User: The target is an Rrf2 family transcriptional regulator from Chloroflexota.

Target sequence: MRVSAKELYGLRAMGEFARHYGQGPLSLADVARSQGISQPYLEQIAADLRRAGLLCSKRGAQGGYTLARSPSTMTAGDVIRALEGNILPVQCMADEMCVPCSHEEGCTARGMWEVVRDRLVETLDSMTLADL

Starting nanobody: QVQLVESGGGLVQAGGSLRLSCAASRRTDSISVTAWFRQAPGKEREFVAKIIFVIDLKTYGDSVKGRFTISRDKGKNTVYLQMDSLKPEDTAVYYCAAKDKRLRPTPDSFFNYWGQGTQVTVSS

Reply: Every structure and binding effect discussed here is inferred by computation, not observed.

User: Numbering each chain sequentially, what does T to D at position 106 of the binder do?

Reply: T106, in CDR3, only grazes target T73. The design ranks about level with the start, which stays the incumbent. D106 grazes T73 too. Binder R104 loses its salt bridges to target D78 and D125 but also escapes the like charge of target R81, so these changes may offset each other.

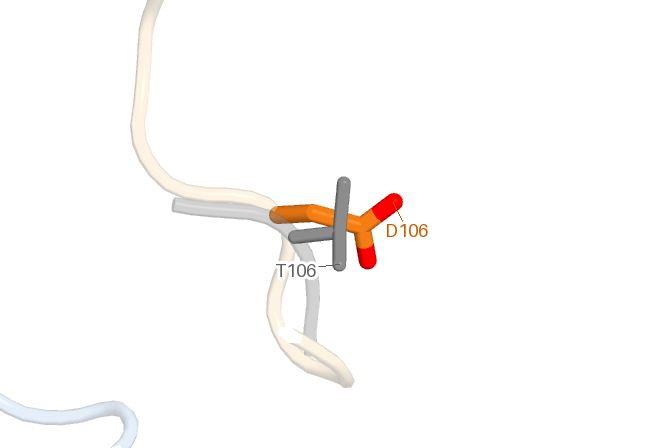
T to D at position 106, with the old side chain gray and the new one orange; target residues, blue in close-ups, are too distant to be drawn here. In every panel, a dashed line is a polar contact in that particular model; some don't hold up in repeat predictions, and the text doesn't count them.

User: What about K to W at position 99?

Reply: K99, in CDR3, makes faint contact with target D125. This design is more likely to bind, by the model, and becomes the incumbent. W99 lies against target D125 and S126, while binder S32 gains packing and a hydrogen bond with target E122. The broad indole ring probably covers this helix better than lysine does, outweighing the loss of binder R104's salt bridge to D125.

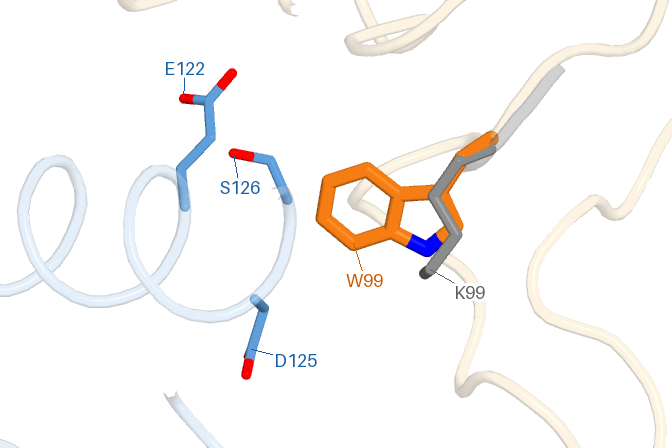
K to W at position 99, with target E122, D125 and S126.

User: And K to E at position 50 with I to L at position 55?

Reply: Both are in CDR2, where K50 forms a salt bridge with target D131 and I55 rests on target M127. The design ranks far lower, and the model cannot place it reliably. Repulsion between E50 and D131 is a plausible cause, though the leucine may contribute.

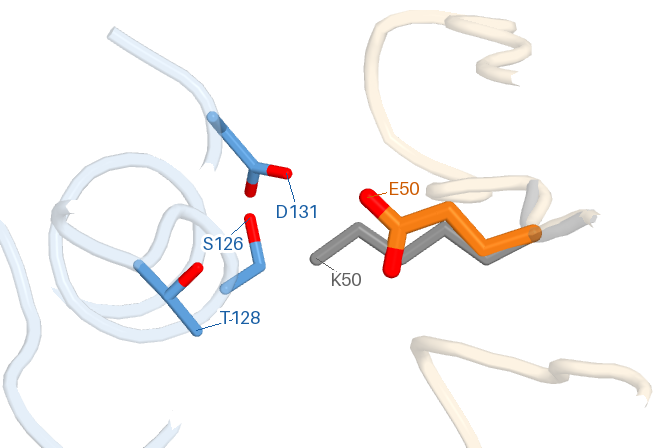
K to E at position 50, overlaid on the earlier pose, with target S126, T128 and D131.

User: How about K to Y at position 50 with W to S at position 99?

Reply: K50 pairs with target D131, and W99 covers target D125 and S126. The modelled interface deteriorates sharply, leaving no dependable binding arrangement. Tyrosine lacks the positive charge and serine lacks the large ring, so either loss, or both, could be responsible.

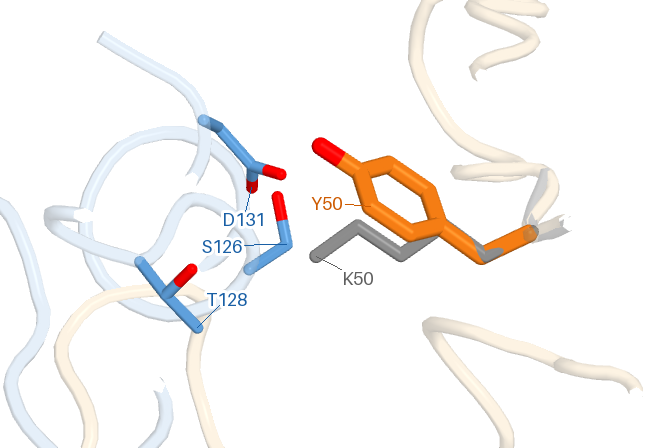
K to Y at position 50, overlaid on the earlier pose, with target S126, T128 and D131.

User: What happens with I to S at position 52?

Reply: I52, in CDR2, sits against target S126 and M127. The design ranks lower. S52 makes a hydrogen bond to S126 but gives up the packing, which suggests that nonpolar bulk is worth more here than a small polar contact.

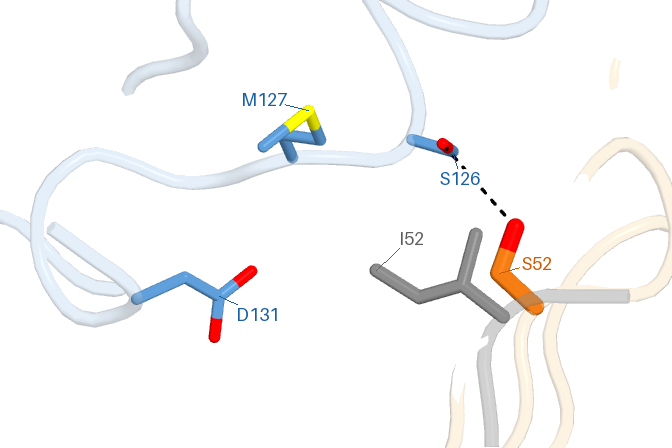
I to S at position 52, with target S126, M127 and D131.

User: And F to L at position 110?

Reply: F110, in CDR3, nestles against target T75, S126 and T128. By the model, this design is much less likely to bind, and its placement is uncertain. Leucine is still hydrophobic, so the site probably needs the reach or flat face of an aromatic ring.

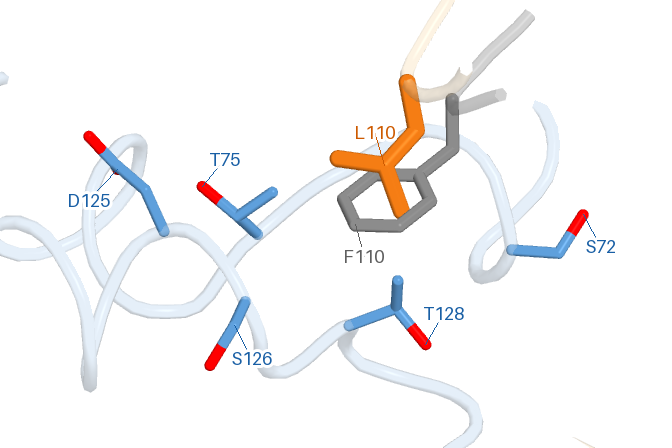
F to L at position 110, with target S72, T75, D125, S126 and T128.

User: What if V to P at position 33 accompanies F to L at position 110?

Reply: V33, in CDR1, leans on target S126, which F110 also touches along with target T75 and T128. The pair ranks far below the incumbent, with no trustworthy docking. The leucine swap is already very costly alone, so this says little about proline.

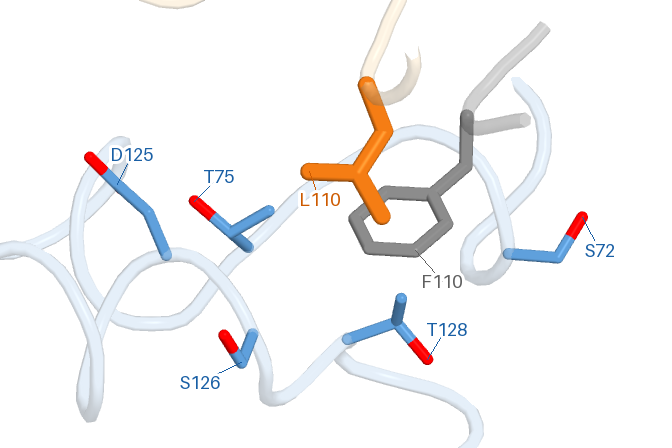
F to L at position 110 in the paired design, with target S72, T75, D125, S126 and T128.

User: What about K to L at position 50 with F to W at position 110?

Reply: K50 bridges to target D131, and F110 meets target T75, S126 and T128. The design ranks lower, and the nanobody docks differently. L50 brushes target V116, while W110 lies among target P89, C92, P100, W113, V116 and R117. Losing the charge pair, enlarging the ring, or both may tip the binder toward this more hydrophobic patch.

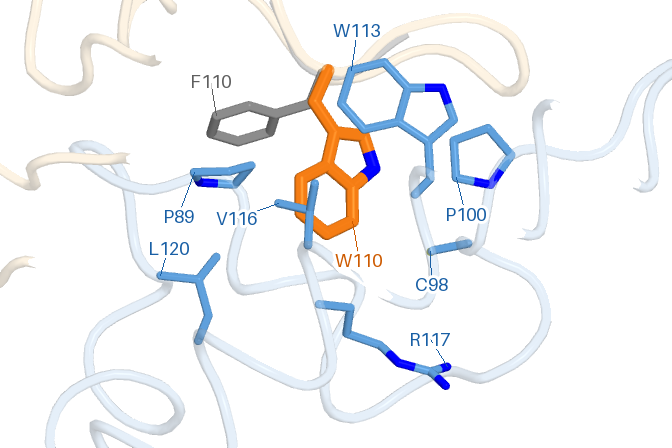
F to W at position 110, with the old binder overlaid on the new pose, beside target P89, C98, P100, W113, V116, R117 and L120.

User: How does V to E at position 33 fare?

Reply: V33 rests against target S126. The modelled interface deteriorates severely, and no reliable complex emerges. Glutamate is longer than valine and costly to strip of water, so it probably fits poorly in this close contact.

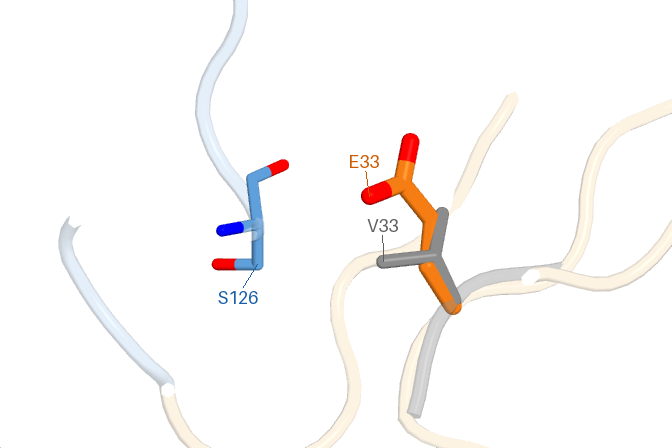
V to E at position 33, overlaid on the earlier pose, with target S126.

User: And I to D at position 52?

Reply: I52 contacts target S126 and M127. The design ranks far lower, and the model finds no convincing position for it. Like serine, aspartate removes nonpolar surface. It also brings a negative charge near target D131, which may explain the larger penalty.

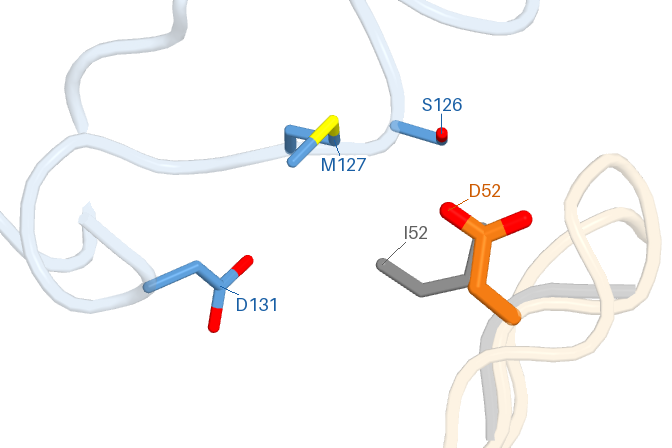
I to D at position 52, overlaid on the earlier pose, with target S126, M127 and D131.

User: What about K to H at position 101 with P to N at position 107?

Reply: In CDR3, K101 lies along target E122 and forms a salt bridge with it, while P107 skims target R69 and T73. This design is less likely to bind, by the model. H101 keeps the packing without the salt bridge, and N107 skims the same residues. Histidine is mostly neutral, making the lost charge a likely cause, although losing proline's rigidity could also matter.

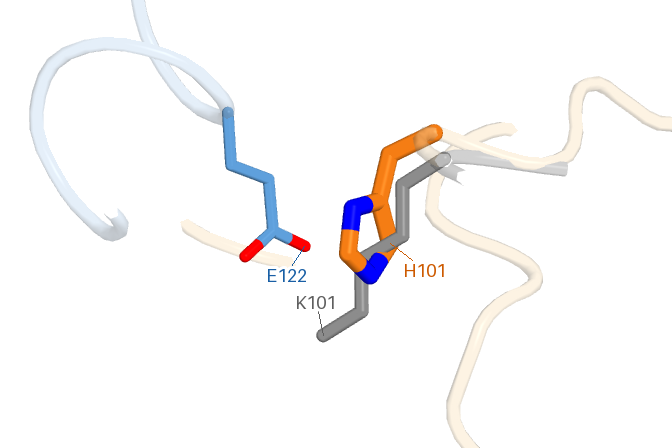
K to H at position 101, with target E122.

User: What does W to Y at position 99 do?

Reply: W99 presses on target D125 and S126. The design ranks lower, so tryptophan stays. Y99 hardly reaches those residues, and binder S32 shifts its hydrogen bond from target E122 to S126. An aromatic ring alone seems insufficient, and the size of the indole probably counts.

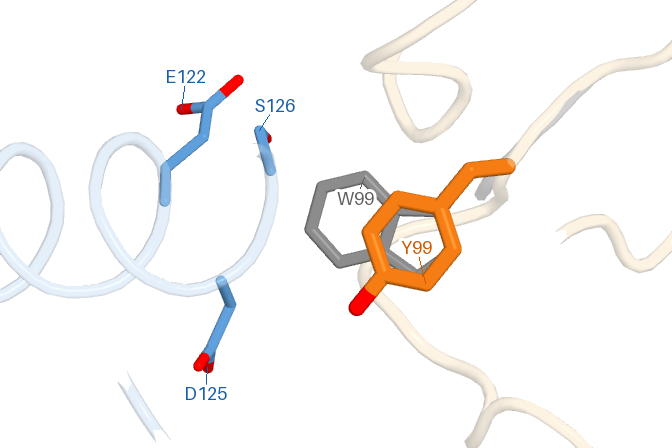
W to Y at position 99, with target E122, D125 and S126.

User: How about T to R at position 59 with F to Y at position 110?

Reply: T59, in CDR2, lightly touches target D131, and F110 sits on target T75, S126 and T128. The modelled interface improves, and both swaps join W99 in the incumbent. R59 makes a hydrogen bond to the backbone of D131. Y110 still lies against T75 and T128 and trades the S126 packing for a hydrogen bond to the backbone of target D125. Binder P107 also settles onto target R69. Either new bond could explain the gain, since neither swap appears alone.

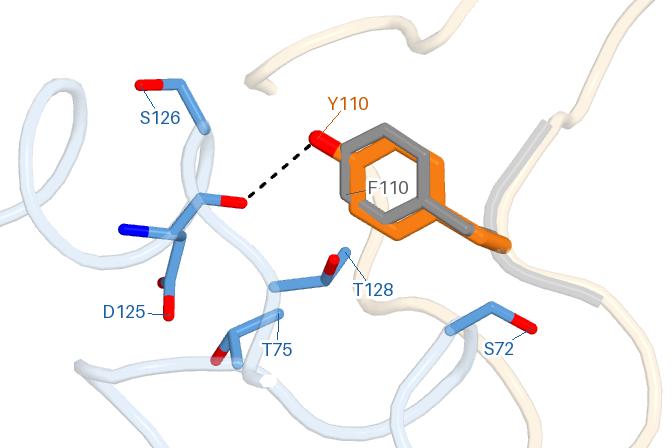
F to Y at position 110, with target S72, T75, D125, S126 and T128.

User: And L to R at position 57 with S to T at position 109?

Reply: L57, in CDR2, grazes target M127, while S109, in CDR3, has no lasting target contact. The design ranks higher and becomes the incumbent. R57 holds no consistent contact, and T109 just brushes target T73. Elsewhere, binder W99 gains packing with target E122, and binder P105 with target T75 and D125. The benefit may come indirectly from how CDR3 sits, but it cannot be assigned to either swap.

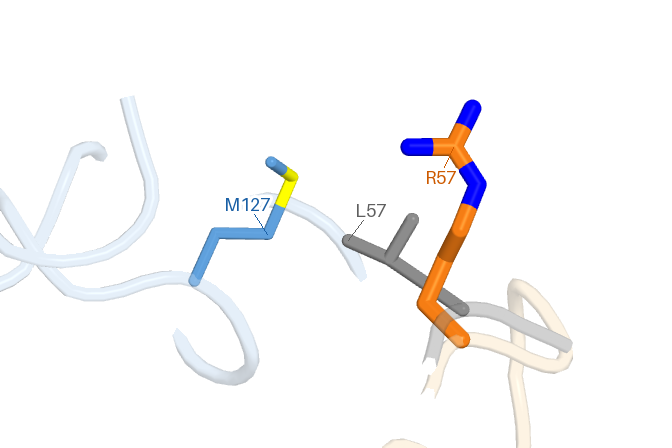
L to R at position 57, with target M127.

User: What happens with N to S at position 112?

Reply: N112, in CDR3, makes no persistent contact with the target. The model rates this design less likely to bind. S112 makes none either, yet binder P105 loses its packing with target T75 and D125. Asparagine may help support the loop's shape.

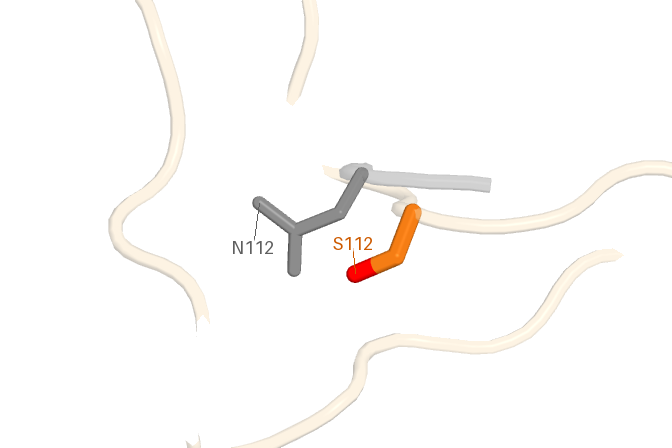
N to S at position 112, with no target residue near enough to draw.

User: What if F to Y at position 53 accompanies N to S at position 112?

Reply: Neither F53, in CDR2, nor N112 stays in touch with the target. The design ranks lower than the incumbent. The new residues also lack stable contacts. Binder V54 gains packing with target T123, while binder P107 loses a backbone hydrogen bond to target T73. The serine swap may account for the drop, as it is costly alone, and the tyrosine's effect is unclear.

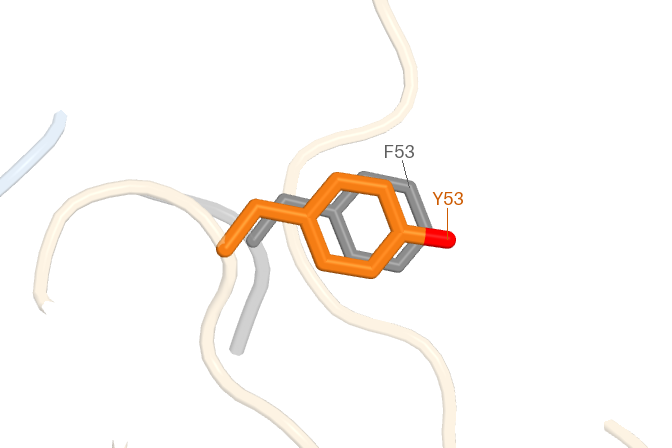
F to Y at position 53, with no target residue near enough to draw.

User: And K to T at position 58 with T to N at position 106?

Reply: K58, in CDR2, has no regular target partner, and T106 skims target T73. The ranking is essentially unchanged, so the incumbent stays. T58 has no partner either, and N106 still skims T73. Binder P107 loses its packing with target R69, apparently at little cost.

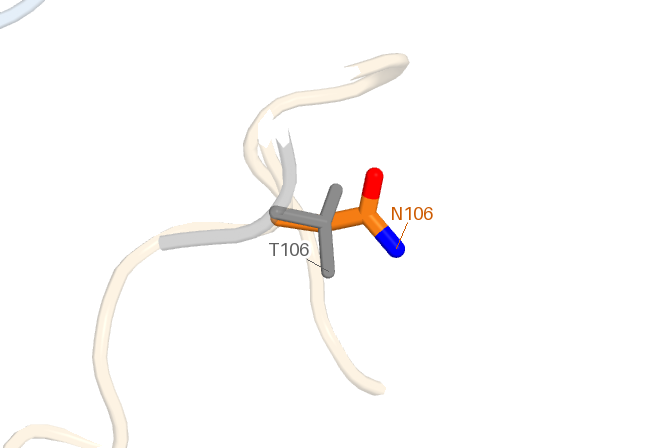
T to N at position 106, with no target residue near enough to draw.

User: Which design comes out best overall?

Reply: It carries K to W at position 99, T to R at position 59, F to Y at position 110, L to R at position 57 and S to T at position 109. It ranks far higher than the start, and its interface is predicted with confidence.

Final sequence: QVQLVESGGGLVQAGGSLRLSCAASRRTDSISVTAWFRQAPGKEREFVAKIIFVIDRKRYGDSVKGRFTISRDKGKNTVYLQMDSLKPEDTAVYYCAAWDKRLRPTPDTYFNYWGQGTQVTVSS

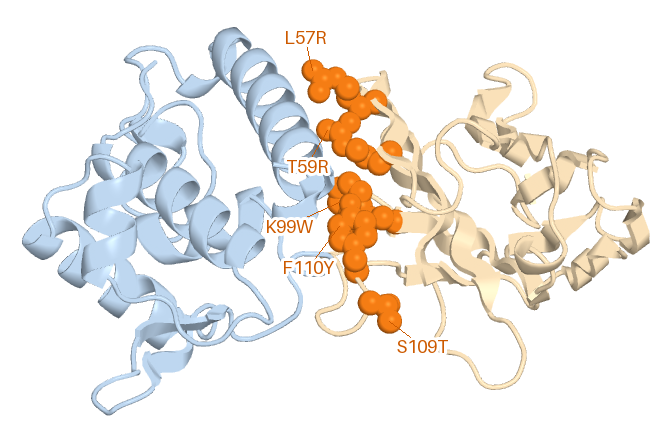
The whole final complex, with the target pale blue, the binder pale orange and the side chains that differ from the start as orange spheres.

User: What does this target want from a binder?

Reply: The predictions favor close packing along the target's acidic stretch from E122 to D131, with positive charges at its ends. On the binder, that means tryptophan at 99 over target E122, D125 and S126, and a six-membered aromatic ring at 110 against target T75 and T128, where tyrosine can add a hydrogen bond to the target backbone. Binder V33 and I52 supply nonpolar contact with target S126, as do binder V54 with target E122 and binder I55 with target M127.

Binder K101 and S32 engage target E122, and binder K50 and R59 engage target D131, though the evidence for those charges comes from paired swaps. Binder P105 and P107 extend the contact to the target loop bearing R69, T73 and T75.

The predictions disfavor acidic residues at binder positions 33 and 52, smaller side chains at 52, 99 and 110, serine at 112, and designs that give up K50 or K101. Positions 58 and 106 appear to tolerate the swaps tried.